Substitutions in a minibinder against MIX23

The target was the protein MIX23 from Bilateria, and the sequence used may represent one domain of it. The site lay mainly on its helices, where hydrophobic side chains sat among polar and charged ones.

Target sequence: MAAPSEDVSCEDFTEFQEILRVMRTIDDRIVHELNTTLPTVSFAGKIDAGQTCKQLYESLQTAHTSRDKAIKRCIAQTSTAVNILQGERLKDSDNLTLIKLLRKEQSKLKFLKSELNVEEVVNDRSRKVFNERCRLHYKPPKME

Starting binder, 64 residues: GAEELIRRLEAMLARLQAAGGSPRNRRKIKGTRAFLRMARRNRHKDLEWVQPNTEVFLKIMESQ

Here is the predicted structure of the unmutated complex.
């Protein structure tokens, strides 16, 4: 049942933002590995650069897919909440509590759509560094 | 699940703390603490995105 994990994560929006922040550090660590450890260790002949690049590619894929899926699920949940509140507000247009709740959910939705754009930028950066460092060692499966 | 990942993170943190205070090691400790805090706060939830990412983090740390 997918709803409990999605609902809980998105309902506690402060925690959702923190989890996303922590998970994005994965890309920073992979980029660091590509730029520093891979050239040094590969040059010394200590590792299989192809296998290392394969592992790092799979790690980038898993991390990005997980973050992208989580953001999109939260967008869907928040969009539904906005639609419900808009309907309730039409029935009770002077209800100040409903007006504030709607504005809060609309602001959350705007933030999430922005975070989806950020995810695309982060992924593009990570893949660019990956390609620069790994193209002579590993050719990933065709990207969608 | 979450309890196994927490145990692995705790073991990694203990190993890193025993290894000393180099700048690289301090960054590893900071990262491991962040993932541990996240996993502990969310251990009773079914967070399908947290588990795969924590496994990725541990694989990277184990290879460094």
């Amino acid at each position: 049942m997918a709803a409990p994990s999605e609902d809980v994560s998105c309902e506690d929006f402060t925690e959702f933002q923190e989890i996303l922040r922590v998970m994005r550090t994965i890309d920073d660590r992979i980029v660091h590995e590509l730029n520093t450890t891979l050239p040094t260790v590969s040059f010394a002949g200590k590792i299989d650069a192809g296998q290392t690049c394969k592992q790092l590619y799979e790690s980038l894929q898993t991390a990005h897919t997980s973050r992208d899926k989580a953001i999109k699920r939260c967008i869907a949940q928040t969009s539904t909440a906005v639609n419900i509140l808009q309907g309730e507000r039409l029935k009770d247009s002077d209800n100040l509590t409903l007006i504030k709740l709607l504005r809060k959910e609309q602001s959350k939705l705007k933030f999430l759509k922005s975070e989806l754009n950020v995810e695309e930028v982060v992924n593009d950066r990570s893949r660019k560094v990956f390609n620069e460092r790994c193209r002579l060692h590993y050719k990933p499966p065709k990207m969608e | 699940g979450a309890e196994e990942l927490i145990r692995r993170l705790e073991a990694m943190l203990a190993r890193l703390q025993a290894a000393g205070g180099s700048p690289r090691n301090r960054r590893k400790i900071k990262g491991t603490r962040a993932f541990l805090r996240m996993a502990r706060r969310n251990r009773h939830k079914d967070l399908e995105w947290v588990q795969p990412n924590t496994e990725v983090f541990l694989k990277i740390m184990e290879s460094q």

The binder faced the site with its second and third helices. All structures and effects on binding described here were computed, not measured. Each trial made one substitution in the current lead, meaning the best design up to that point, initially the starting binder.

Trial 1 made M61W in helix 3, where methionine only grazed target Arg29. Relative to the current lead, the variant was predicted to bind worse. Tryptophan lay against Arg29, but binder Phe57 lost its contact with that arginine, so the larger ring may simply have displaced a neighbour.

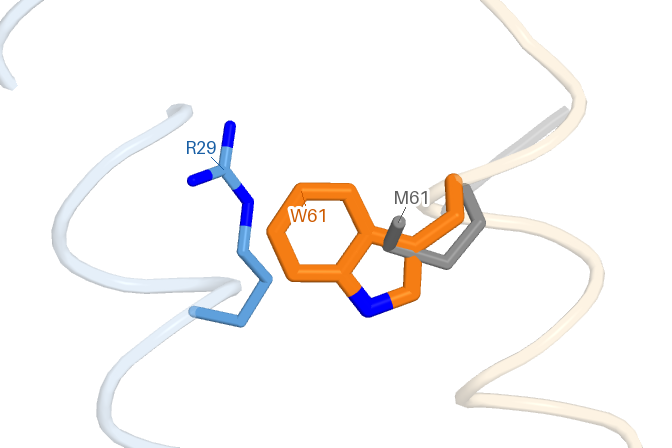
M61W beside target Arg29, with the old side chain in gray, the new one in orange and target residues in blue. In every panel, a dashed line is a polar contact in that particular model; the text goes by what most predictions agree on, which may be fewer bonds.

Trial 2 made V56P in helix 3, replacing a valine that rested on target Ile26, Ser59 and Thr62. With proline, the binder was expected to grip the target far less well. No reliable binding pose emerged. Proline lacks a backbone amide hydrogen and probably disrupted the helix where it met the target.

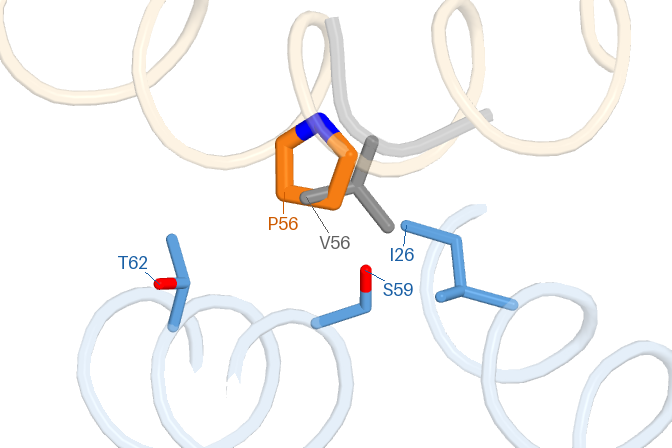
V56P with target Ile26, Ser59 and Thr62.

Trial 3, W49S, changed a helix 3 tryptophan that touched target Phe16, Ile19, Leu20, Met23 and Ala70. The substitution strongly disfavored predicted binding, and the binder could not be placed with confidence. Small, polar serine presumably could not cover the hydrophobic surface that the indole ring had buried.

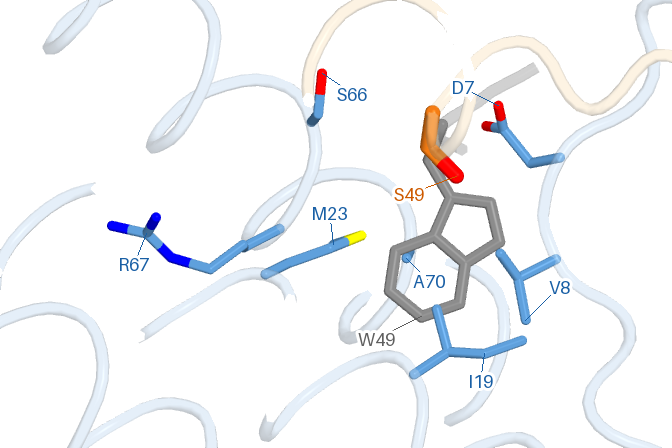
W49S with target residues including Val8, Ile19, Met23 and Ala70.

Trial 4 made R24D in helix 2, where arginine had only brushed target Thr37. With this change, recognition of the target was predicted to improve. Aspartate formed a salt bridge with target Arg29 and a hydrogen bond to target His32. Binder Lys28 also came against Arg29, despite their like charges, while binder Phe57 left it. An acid apparently suited this basic patch, and the variant became the current lead.

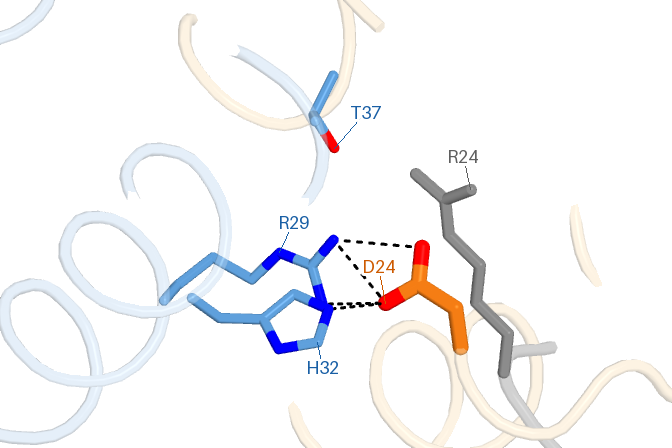
R24D with target Arg29, His32 and Thr37.

Trial 5 made N53W in helix 3. The asparagine had nestled against target Met23 and Ile26 and hydrogen-bonded to target Ser66. Compared with the current lead, the variant was predicted to bind far worse. Its placement was uncertain, but tryptophan was probably too bulky for this enclosed position and unlikely to preserve the hydrogen bond.

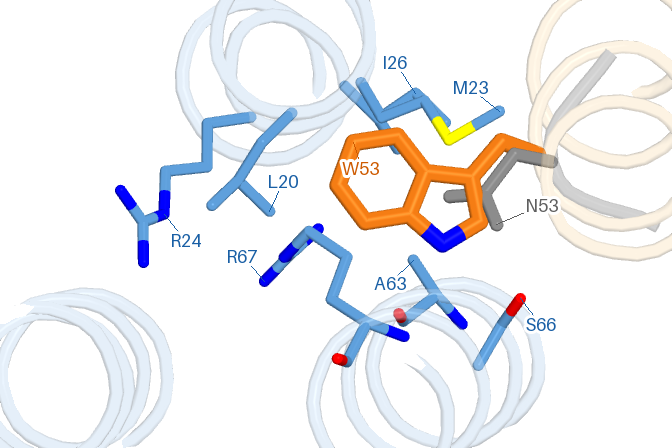
N53W laid onto the earlier design's pose, near target Met23, Ile26, Ala63 and Ser66.

Trial 6, D46L, altered a loop aspartate that had no consistent contact with the target. With leucine, the modelled grip was far weaker, and no dependable pose was found. Direct contacts did not explain the result. One possibility was that the loop leading into helix 3 needed a polar residue here.

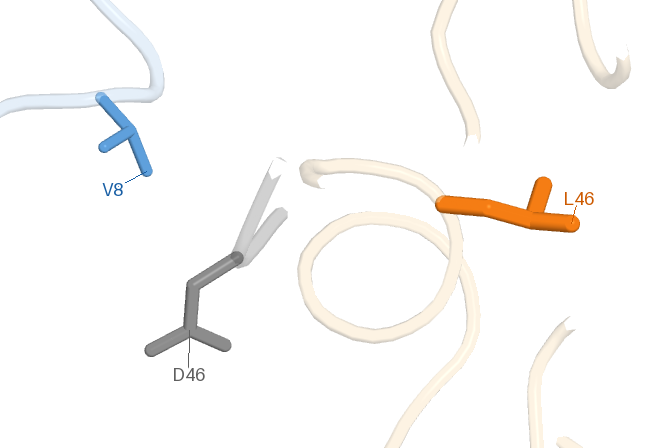
D46L laid onto the earlier design's pose, near target Val8.

Trial 7 made R41E in helix 2, where arginine formed a salt bridge with target Glu15. The charge reversal was computed to disfavor binding heavily. It left no well-defined complex, plausibly because an attractive pair had become two acids facing each other.

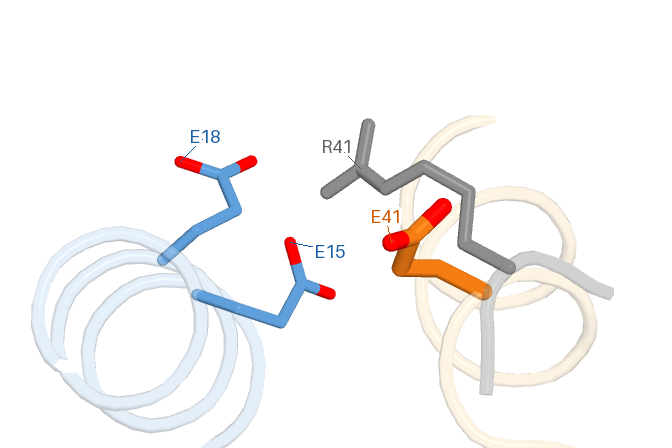
R41E laid onto the earlier design's pose, with target Glu15 and Glu18.

Trial 8 made I60W in helix 3, at an isoleucine that sat against target Ile30. Recognition of the target was predicted to deteriorate sharply. Tryptophan reached target Arg29 as well as Ile30, but the binder shifted. Its Asp24 lost the hydrogen bond to target His32, and its Lys28 moved off Arg29. The ring seemed too large to fit the existing arrangement.

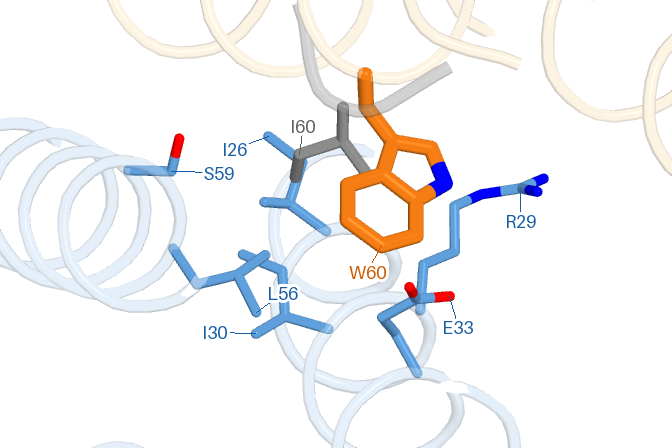
I60W with target residues including Ile26, Arg29, Ile30 and Glu33.

Trial 9, K28E, replaced the helix 2 lysine lying against the like-charged target Arg29. Relative to the current lead, predicted binding was worse. Glutamate made a salt bridge with Arg29, and binder Asn53 touched target Ala63, but binder Asp24 lost its bonds to both Arg29 and target His32. The new acid appeared to compete with Asp24 for the same partner.

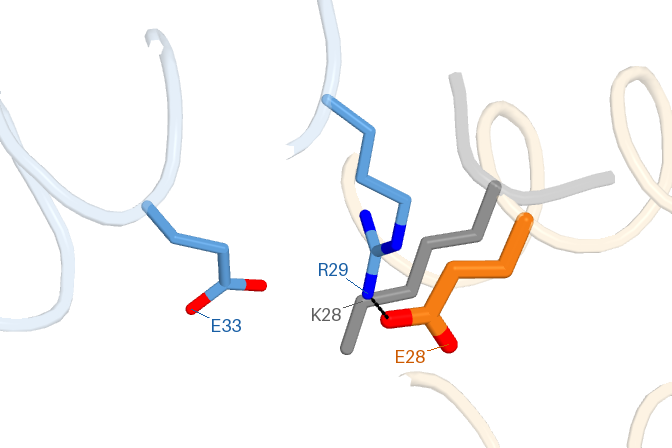
K28E with target Arg29 and Glu33.

Trial 10 made A34Y in helix 2, where alanine met target Val22. With tyrosine, the binder was expected to hold the target far more weakly. The ring lay on target Glu15 and Ile19 in a shifted pose. Binder Ile60 gained contact with target Arg29, but binder Asp24, Phe35 and Met38 lost their links to target His32, Ile26 and Ile19, respectively. The added bulk probably pushed helix 2 out of place.

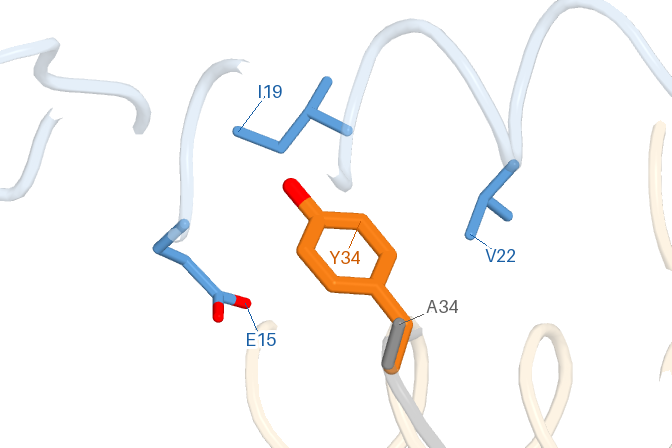
A34Y with the old binder laid onto the new pose, near target Glu15, Ile19 and Val22.

Trial 11, I60Y, again changed the helix 3 isoleucine that contacted target Ile30. This substitution strongly disfavored modelled binding. Tyrosine hydrogen-bonded to the backbone of target Arg29 and leaned on that residue and target Glu33, but left Ile30. Binder Asn53 and Phe57 gained some packing, while binder Asp24 lost its salt bridge and hydrogen bond. Like tryptophan, tyrosine here seemed to unsettle the contacts around Arg29.

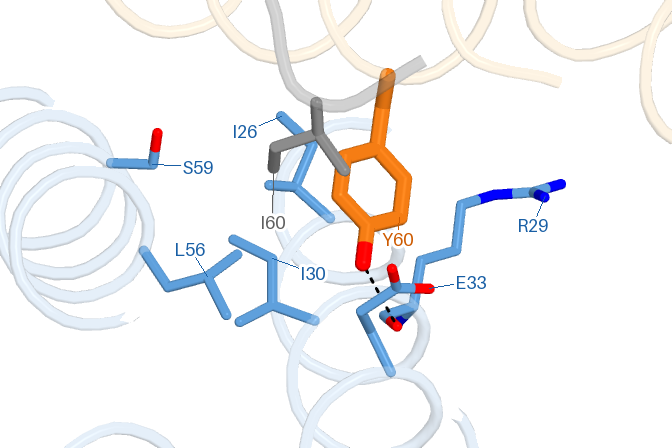
I60Y with target residues including Arg29, Ile30, Glu33 and Ser59.

Trial 12 made G31E in helix 2, at a glycine with no lasting target contact. With glutamate, recognition was expected to improve. The new side chain formed a salt bridge with target Arg29 without displacing binder Asp24, and binder Ile60 also settled against that arginine. Replacing glycine may have steadied the helix too. The current lead now carried R24D/G31E.

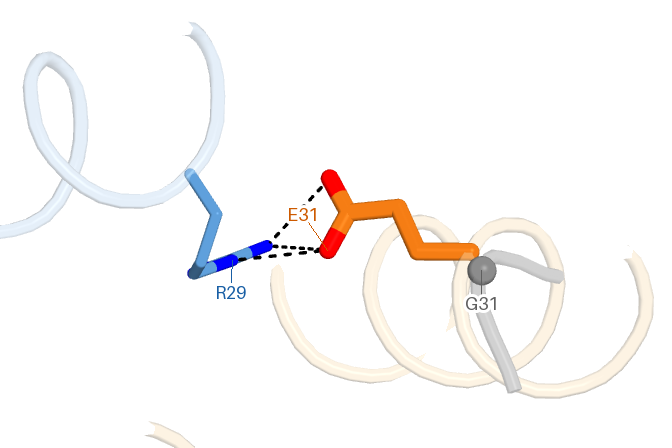
G31E with target Arg29.

Trial 13 made D46K in the loop, where aspartate now lightly touched target Glu6. The variant was predicted to bind about as well as the current lead and was not kept. Lysine rested against Glu6 with no evident benefit. Taken with D46L, this suggested that polarity mattered more here than the sign of the charge.

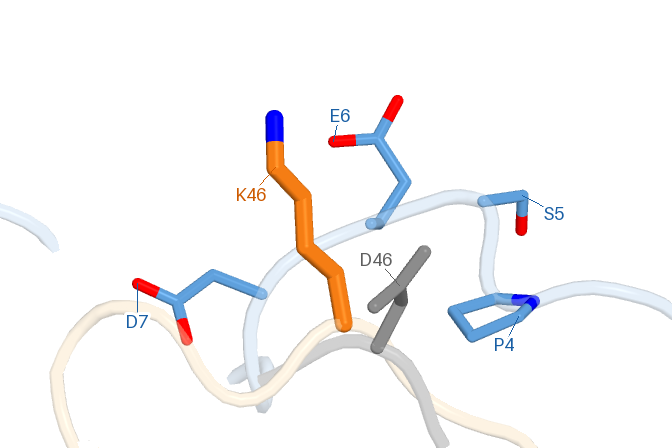
D46K with target Pro4, Ser5, Glu6 and Asp7.

Trial 14, R27K, changed a helix 2 arginine that lay near the positive charge of target Arg29 and hydrogen-bonded to target His32. With lysine, the modelled grip was about the same, so arginine stayed. Lysine only skimmed Arg29 and made no bond to His32, while binder Asp24 was no longer close to the acidic target Glu33. Reduced repulsion may have offset the lost bond.

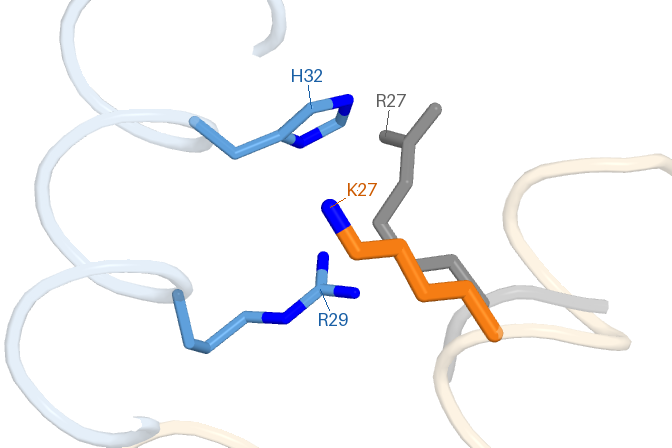
R27K with target Arg29 and His32.

Trial 15 made V50L in helix 3, where valine touched target Ile19. The substitution disfavored predicted binding. Leucine kept no stable target contact, and binder Asp24 lost its hydrogen bond to target His32. New contacts from binder Glu31 to target Thr25 and from binder Gln64 to target Arg29 did not compensate. The compact shape of valine probably fitted better.

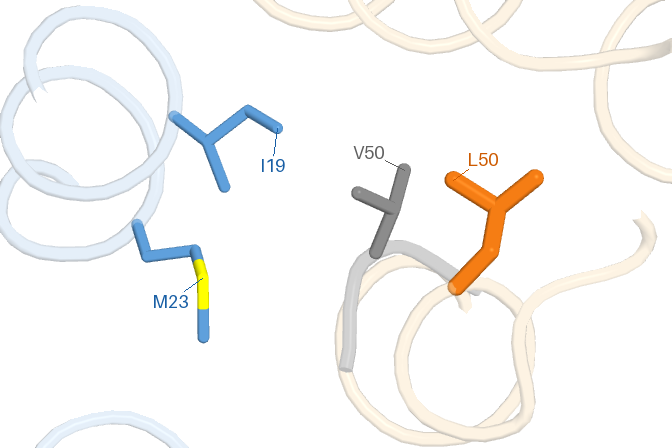
V50L with target Ile19 and Met23.

Trial 16, A34V, replaced the helix 2 alanine facing target Val22. With valine, recognition was predicted to deteriorate. The Val22 contact remained, and binder Phe35 and Trp49 gained contacts with target Met23 and Ser66, respectively, so the contacts offered no clear explanation. Alongside the larger loss with tyrosine, the result suggested limited room at this position.

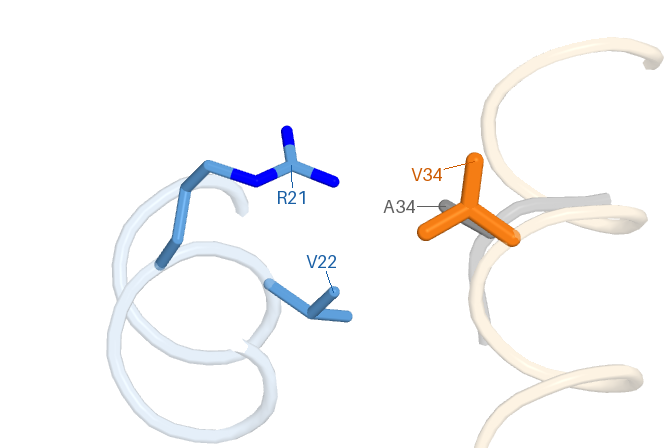
A34V with target Arg21 and Val22.

Trial 17 made P52T in helix 3, where proline had no regular contact with the target. Relative to the current lead, the variant was predicted to bind better. Threonine lay against target Ser66, and the neighbouring binder Asn53 gained a hydrogen bond to target Arg67. Binder Asp24 also ceased to sit near the like-charged target Glu33. Removing proline may have allowed a more regular helix. The current lead became R24D/G31E/P52T.

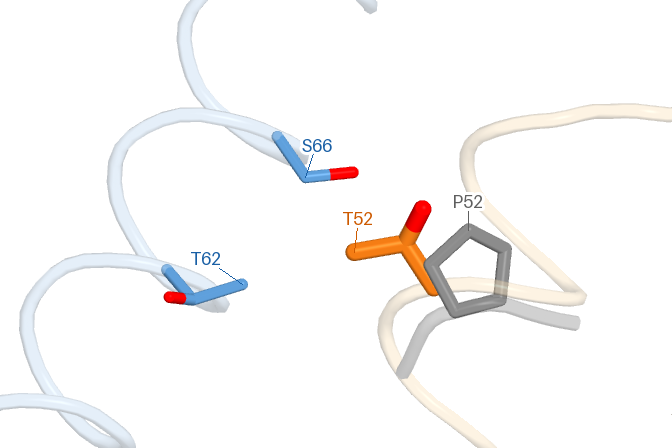
P52T with target Thr62 and Ser66.

Trial 18 made K28D in helix 2, where lysine still lay along target Arg29. With aspartate, the binder was expected to grip less well. Asp28 formed a salt bridge with Arg29 while binder Asp24 lost its own. Binder Asn42 gained packing against target Glu15, but binder Asn53 lost its bond to target Arg67. As with K28E, the acid seemed to trade one salt bridge for another at a net cost.

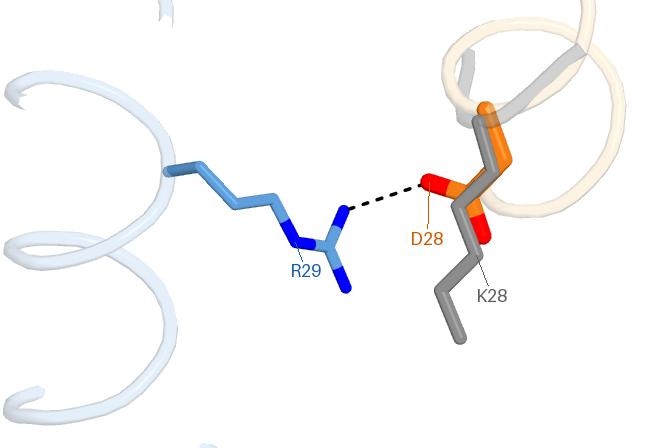
K28D with target Arg29.

Trial 19, R27W, replaced the helix 2 arginine sitting near the like-charged target Arg29. The substitution had a roughly neutral influence on predicted binding and was not carried forward. Tryptophan made only glancing contact with Arg29. Together with R27K, this implied that the side chain here contributed little overall.

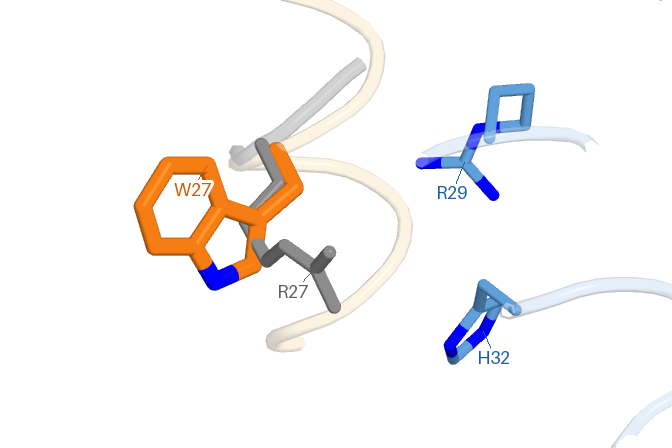
R27W with target Arg29 and His32.

The best design overall was R24D/G31E/P52T. It was predicted to bind far better than the starting binder, and its interface was modelled with confidence.

Final binder sequence: GAEELIRRLEAMLARLQAAGGSPDNRRKIKETRAFLRMARRNRHKDLEWVQTNTEVFLKIMESQ

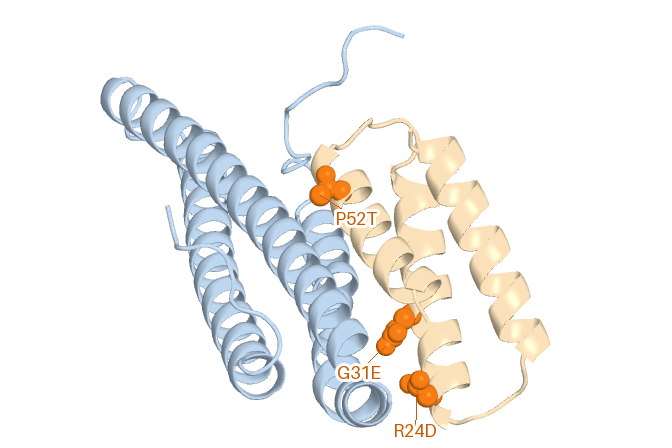
The whole final complex, with the target in pale blue, the binder in pale orange and side chains that differ from the start as orange spheres.

The predictions favored a binder that covered the hydrophobic face of MIX23 with closely fitting side chains. On helix 3, this meant a large aromatic, Trp49, against target Phe16, Ile19, Leu20 and Met23, with the aliphatic Val50, Val56 and Ile60 continuing the contact toward target Ile30. The modest polar side chains of binder Thr52 and Asn53 suited the patch at target Ser66 and Arg67. On helix 2, a small Ala34 fitted against target Val22, while binder Phe35 and Met38 packed nearby but were never varied.

Around that core, the predictions favored complementary charges: binder Arg41 opposite target Glu15, and acids at binder positions 24 and 31 around target Arg29. Binder position 27 tolerated both replacements tried, and position 46 tolerated either charge. The binder changes to avoid, according to the predictions, were an acid at 28 or 41, larger side chains at 34, 50, 53, 60 or 61, serine at 49, leucine at 46, and proline at 52 or 56. An added contact was no guarantee of better predicted binding, especially when it came at the expense of an existing salt bridge or hydrogen bond.